Engineer: The target is a nucleotidyltransferase family protein from Brevundimonas, possibly just one domain: MAATLTRPLLRDQALTRLRDLESRLRQMGIVSLFLFGSTARDEAGPDSDVDLFGDLDPERHFGFAYFGLSGEIGDLIGQKVDFMSRESLHPMLKDRIIASGVRVF

The starting binder is a nanobody, numbered sequentially along its chain: QVQLQESGGGLVQAGGSLRLSCAASGNIFRITAMGWYRQAPGKEREFVAAINSRGRTNYADSVKGRFTISRDNAKNTVYLQMNSLKPEDTAVYYCASEYEGYWGQGTQVTVSS

This is the structural model for those sequences.
Amino acid sequence: MAATLTRPLLRDQALTRLRDLESRLRQMGIVSLFLFGSTARDEAGPDSDVDLFGDLDPERHFGFAYFGLSGEIGDLIGQKVDFMSRESLHPMLKDRIIASGVRVF
Amino acid sequence: QVQLQESGGGLVQAGGSLRLSCAASGNIFRITAMGWYRQAPGKEREFVAAINSRGRTNYADSVKGRFTISRDNAKNTVYLQMNSLKPEDTAVYYCASEYEGYWGQGTQVTVSS
């Protein structure tokens, strides 16, 4: 797959694509998902990641596969994605990110 | 191909701390995440923690808040800082990469009560 510059998504476009994928994303072990960052504020630039956080199925052991989730979600929505579990959010920023998150599901 | 070398294990009292190191050498350009598994006697090997080249981390629930994984990309080395150790942390700790078959020889950690 060749790397290309893509137009940034508007907030509602990102939400629509992600919500259409709810069943697939739950099958991957994602049990809640939130959009945050520049995409959530409609301030995304051409190089912006779609920033996501969520909760993972506590009975599912991801191990190293955790690091592949960003790429998998990104392939599904056609944009570069940065996914983090809620528990991996930086402590200094966690409260602000959670407060500003827009629920996908 | 790829060699993973652990160090830092030993005997420590409960409540104590140890720092494990794992240095990677050889053809390491395919390795984007490194981390630790552990195996206690009579138990299956379990995931402990891992860190990728961007600094993102993942921890097993049993070690969250007590263990911290970090990475020195210039040295191709990851560290596991283990604090507030409990006897249940006693195990052989193996350095691992995201690819099956890349494991170190293991380092024994023994936590006495």

How does it sit?

Analyst: Every structure and outcome here is a model prediction, and experiments might disagree. The binder gathers around two helical target residues, Phe64 and Phe67. Its Ala33 and Ala50 touch both, Tyr37, Phe47, Ala96 and Glu98 meet Phe64, and Asn52 and Arg56 meet Phe67. Binder Asn58 hydrogen-bonds to the backbone of target Gly63. Salt bridges join binder Arg54 to target Asp49 and Asp82, Arg56 to Asp82, and Lys64 to Glu87.

Engineer: Each design is compared with the incumbent, the best so far. With histidine in place of the binder's Ala33, is it predicted to bind better?

Analyst: No, it is a poorer predicted binder. This CDR1 alanine lies against target Phe64 and Phe67, and the histidine design has no reliable placement. The ring probably needs more room than they leave.

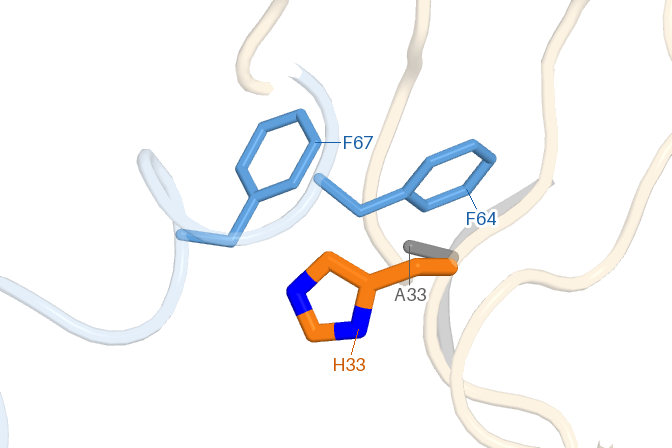
Histidine in place of Ala33, overlaid on the earlier pose by target Phe64 and Phe67, with the old side chain gray, the new orange and target residues blue. Dashes in these pictures mark polar contacts in a single prediction; the discussion ignores those that don't recur across predictions.

Engineer: Does tyrosine in place of the binder's Ala50 lose predicted affinity?

Analyst: Yes, predicted affinity is lost. Ala50, in CDR2, touches the same two target phenylalanines. With tyrosine the model cannot settle on a pose, which suggests the large ring takes space they need.

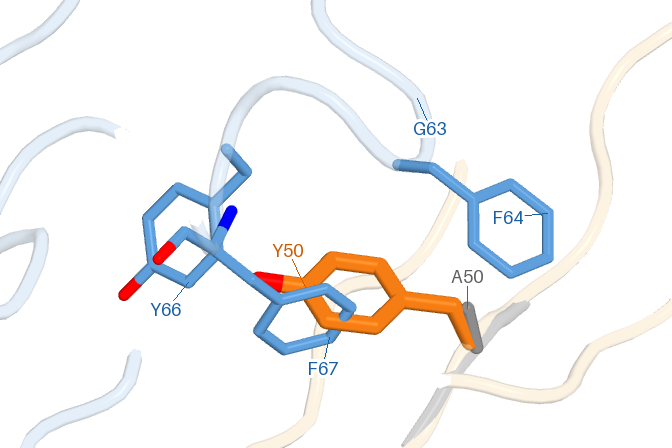
Tyrosine in place of Ala50, overlaid on the earlier pose by target Gly63, Phe64, Tyr66 and Phe67.

Engineer: Does leucine in place of the binder's Asn52 weaken or strengthen the modelled association?

Analyst: It weakens it in the model. Asn52 rests against target Phe67, so a greasier side chain might seem suitable, yet the pose becomes uncertain. The compact polar amide may fit this part of CDR2 better.

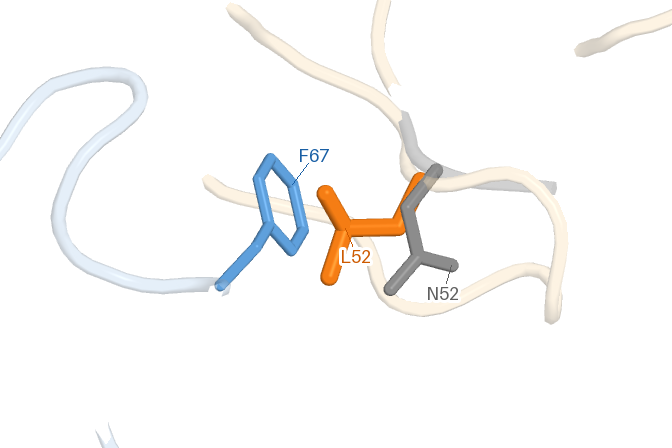
Leucine in place of Asn52, overlaid on the earlier pose by target Phe67.

Engineer: What does asparagine in place of the binder's Ile51 do to predicted affinity?

Analyst: It raises predicted affinity, and this design becomes the incumbent. Both residues only graze target Phe67, and binder Arg54 loses its salt bridge to target Asp82, so the contacts don't explain the gain. CDR2 may sit a little differently.

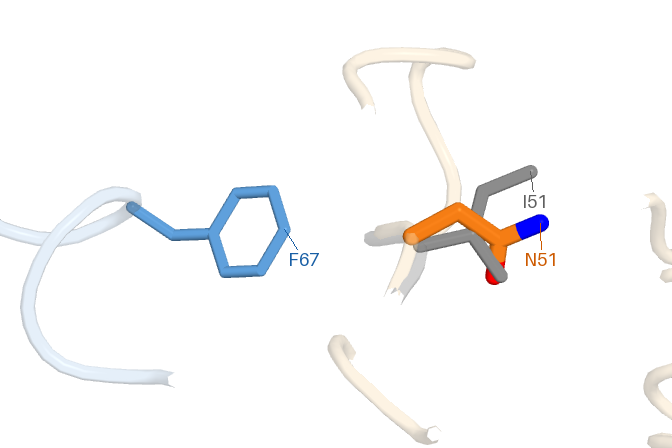
Asparagine in place of Ile51, beside target Phe67.

Engineer: With aspartate in place of the binder's Asn58, is binding predicted to be less or more avid?

Analyst: Far less avid, by prediction. Asn58 hydrogen-bonds to the target's Gly63 backbone and touches Tyr66 and Phe67, while aspartate yields no dependable pose. A charge is probably costly against these rings without a partner to satisfy it.

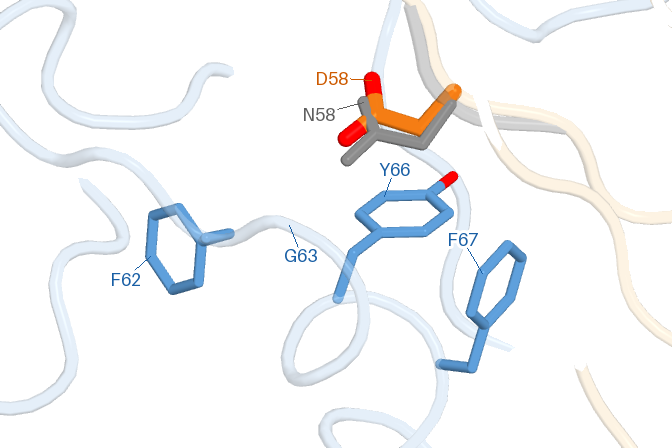
Aspartate in place of Asn58, overlaid on the earlier pose by target Phe62, Gly63, Tyr66 and Phe67.

Engineer: Does threonine in place of the binder's Ser97 make a better predicted binder?

Analyst: Yes, it is computed to be better, and Thr97 joins Asn51 in the incumbent. Either residue merely brushes target Phe64, so no new contact accounts for it. The branched threonine might steady CDR3.

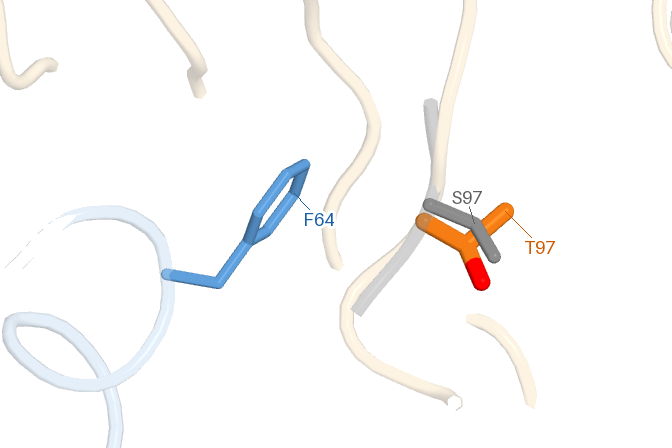
Threonine in place of Ser97, beside target Phe64.

Engineer: Take isoleucine in place of the binder's Asn51, arginine in place of Asn52 and serine in place of Thr97. Is predicted affinity lost?

Analyst: Yes, a great deal of predicted affinity is lost, and no trustworthy pose emerges. The design undoes both earlier gains and puts a long, charged side chain where Asn52 meets target Phe67. Any of these could contribute.

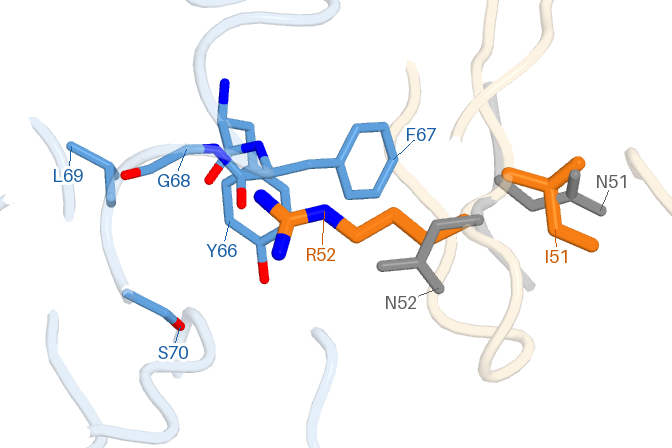
Arginine in place of Asn52 and isoleucine in place of Asn51, overlaid on the earlier pose near target Tyr66, Phe67 and Ser70.

Engineer: Does methionine in place of the binder's Ala96 weaken or strengthen the modelled association?

Analyst: It greatly weakens it in the model. Methionine touches target Phe64 just as this CDR3 alanine does, so the contacts alone give no reason. I suspect the longer side chain crowds the space around that ring.

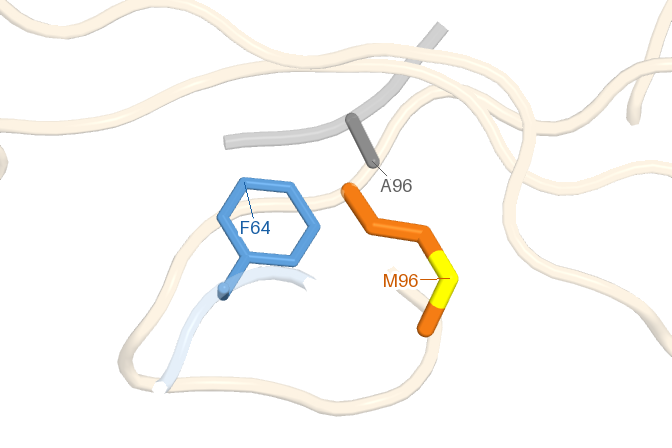
Methionine in place of Ala96, beside target Phe64.

Engineer: What does tryptophan in place of the binder's Thr57 do to predicted affinity?

Analyst: Nothing meaningful; predicted affinity holds steady and the incumbent stays. Threonine skims target Tyr66, Phe67 and Ser88, while tryptophan leans on Ser88. This CDR2 position evidently has room for bulk, though the firmer contact brings no clear benefit.

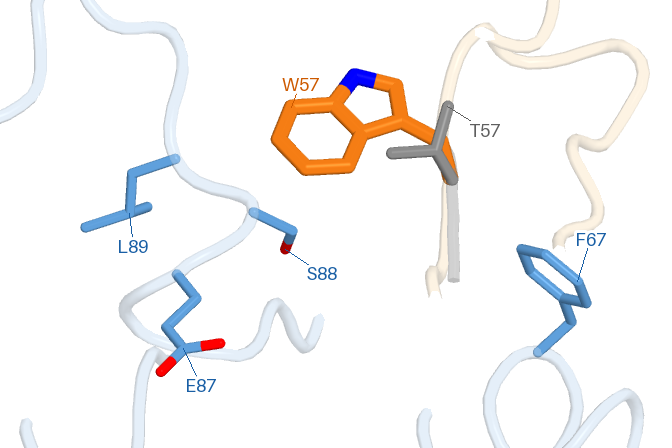
Tryptophan in place of Thr57, near target Phe67, Glu87, Ser88 and Leu89.

Engineer: With tyrosine in place of the binder's Ala50, lysine in place of Asn58 and methionine in place of Thr97, is predicted binding less or more avid?

Analyst: Much less avid, by prediction, and the model cannot place the binder with confidence. Tyr50 already fares badly alone, and lysine brings a charge to where Asn58 meets target Gly63 and Tyr66. The separate effects of Lys58 and Met97 remain unknown.

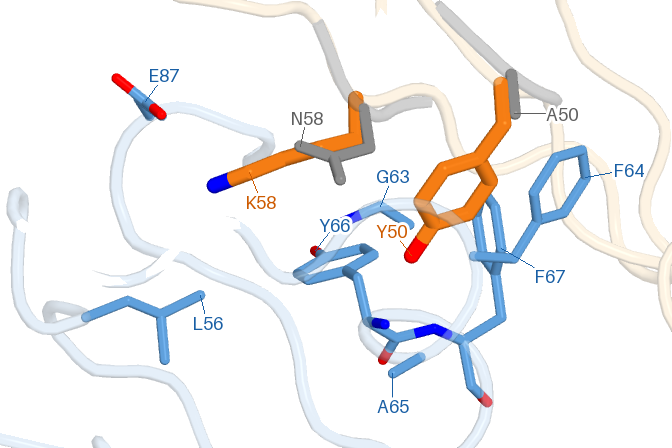
Tyrosine in place of Ala50 and lysine in place of Asn58, overlaid on the earlier pose near target Gly63, Phe64, Tyr66 and Phe67.

Engineer: Consider aspartate in place of the binder's Arg56, tryptophan in place of Thr57 and isoleucine in place of Asn58. Is that a better predicted binder?

Analyst: Yes, it is predicted to be better, and all three edits enter the incumbent. Asp56 gives up arginine's salt bridge to target Asp82, but hydrogen-bonds to Tyr66 and Ser88 while still touching Phe67 and Met84. Trp57 lies against target Glu87 and Ser88. Ile58 trades the Gly63 hydrogen bond for nonpolar contact with Tyr66 and Phe67. Tryptophan alone makes little difference, so the gain probably involves the other edits or the combination.

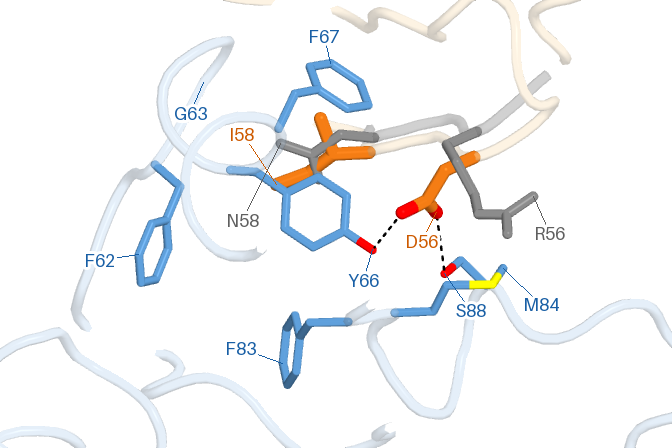
Aspartate in place of Arg56 and isoleucine in place of Asn58, near target Gly63, Tyr66, Phe67, Met84 and Ser88.

Engineer: Does serine in place of the binder's Gly35 lose predicted affinity?

Analyst: Yes, predicted affinity falls sharply. Gly35, in CDR1, makes only glancing contact with target Phe64, yet serine leaves the pose unresolved. Having no side chain here may be what leaves room for the ring.

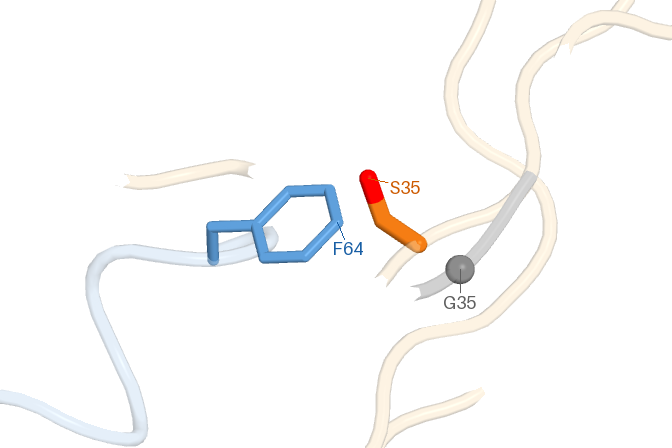
Serine in place of Gly35, overlaid on the earlier pose by target Phe64.

Engineer: Do valine in place of the binder's Ala33, asparagine in place of Asp56 and threonine in place of Trp57 weaken or strengthen the modelled association?

Analyst: Together they weaken it in the model. Val33 still touches both target phenylalanines, and Asn56 keeps aspartate's contacts while adding a hydrogen bond to the target's Phe83 backbone. But Thr57 only skims the surface, and binder Glu98 loses touch with target Phe64. No single edit can be blamed, and an extra hydrogen bond clearly guarantees nothing.

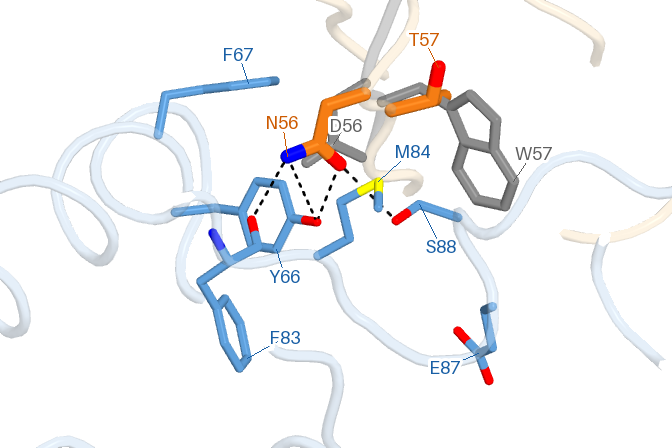
Asparagine in place of Asp56 and threonine in place of Trp57, near target Tyr66, Phe83, Met84, Glu87 and Ser88.

Engineer: What does methionine in place of the binder's Asp56 do to predicted affinity?

Analyst: It lowers predicted affinity. Methionine still touches target Tyr66 and Phe67, but loses the Met84 contact and the hydrogen bonds to Tyr66 and Ser88. That suggests a short side chain able to accept bonds from those hydroxyls suits this spot.

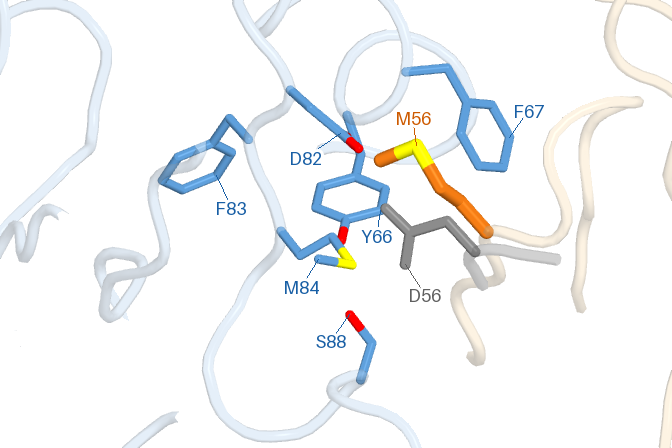
Methionine in place of Asp56, near target Tyr66, Phe67, Met84 and Ser88.

Engineer: With isoleucine in place of the binder's Asn51, threonine in place of Trp57 and serine in place of Thr97, is predicted binding less or more avid?

Analyst: Far less avid, by prediction. Positions 51 and 97 still hardly reach the target, Thr57 swaps tryptophan's packing for a backbone hydrogen bond to target Ser88, and binder Ala96 loses contact with target Phe64. The result fits the earlier gains from Asn51 and Thr97, though it cannot rank the three reversals.

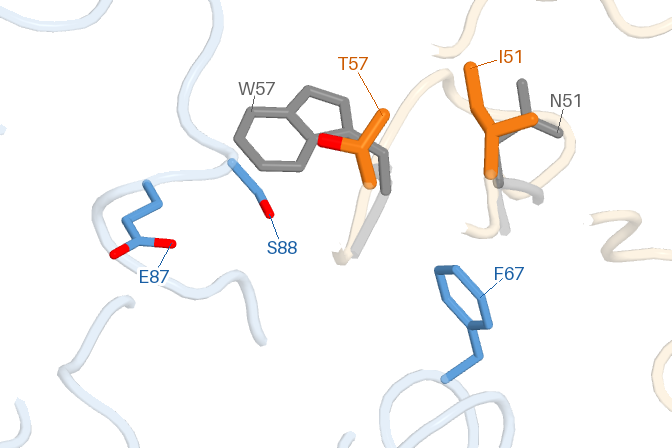
Threonine in place of Trp57 and isoleucine in place of Asn51, near target Phe67, Glu87 and Ser88.

Engineer: Do alanine in place of the binder's Gly35, arginine in place of Ala50 and tyrosine in place of Arg54 make a better predicted binder?

Analyst: No, it is predicted to be far poorer, with no convincing pose. Arg54 has no stable target contact in the incumbent, while the other two edits enlarge residues beside target Phe64. Crowding there is plausible, but these edits are not separated.

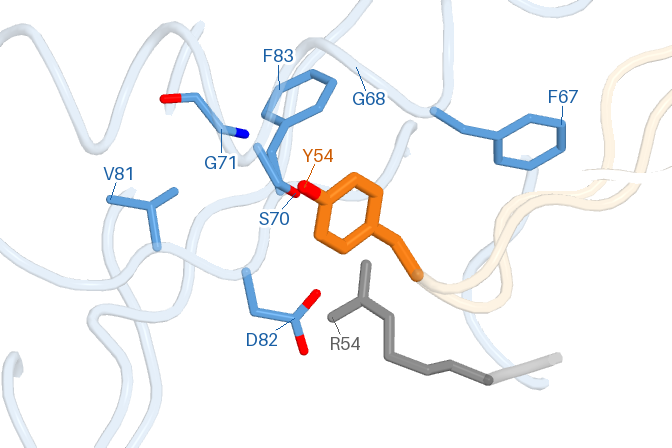
Tyrosine in place of Arg54, overlaid on the earlier pose near target Phe67, Ser70, Asp82 and Phe83.

Engineer: Which design is best overall?

Analyst: The one carrying Asn51, Asp56, Trp57, Ile58 and Thr97: QVQLQESGGGLVQAGGSLRLSCAASGNIFRITAMGWYRQAPGKEREFVAANNSRGDWIYADSVKGRFTISRDNAKNTVYLQMNSLKPEDTAVYYCATEYEGYWGQGTQVTVSS

It is predicted to bind far better than the start, with moderate confidence in the modelled interface.

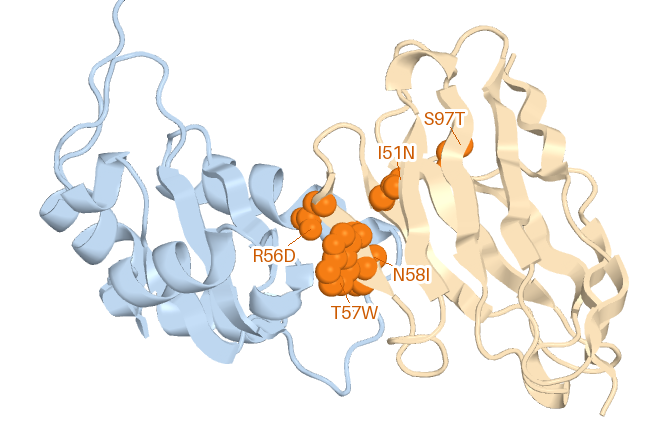
The final complex, with the target pale blue, the binder pale orange and side chains that differ from the start as orange spheres.

Engineer: What does this target want from a binder?

Analyst: The predictions favor room for the target's Phe64 and Phe67. That means small binder residues at Ala33, Gly35, Ala50 and Ala96, with Tyr37, Phe47 and Glu98 flanking Phe64 and Asn52 against Phe67.

Toward target Tyr66 and Ser88, they favor a short hydrogen-bond acceptor, Asp56, together with nonpolar Ile58 and with Trp57, which is neutral alone. Binder Lys64 keeps its salt bridge to target Glu87, while the starting arginine salt bridges appear dispensable. Asn51 and Thr97 help despite scant contact.

They argue against added bulk around the two phenylalanines, leucine at binder position 52, methionine at 56 and a charge, particularly aspartate, at 58.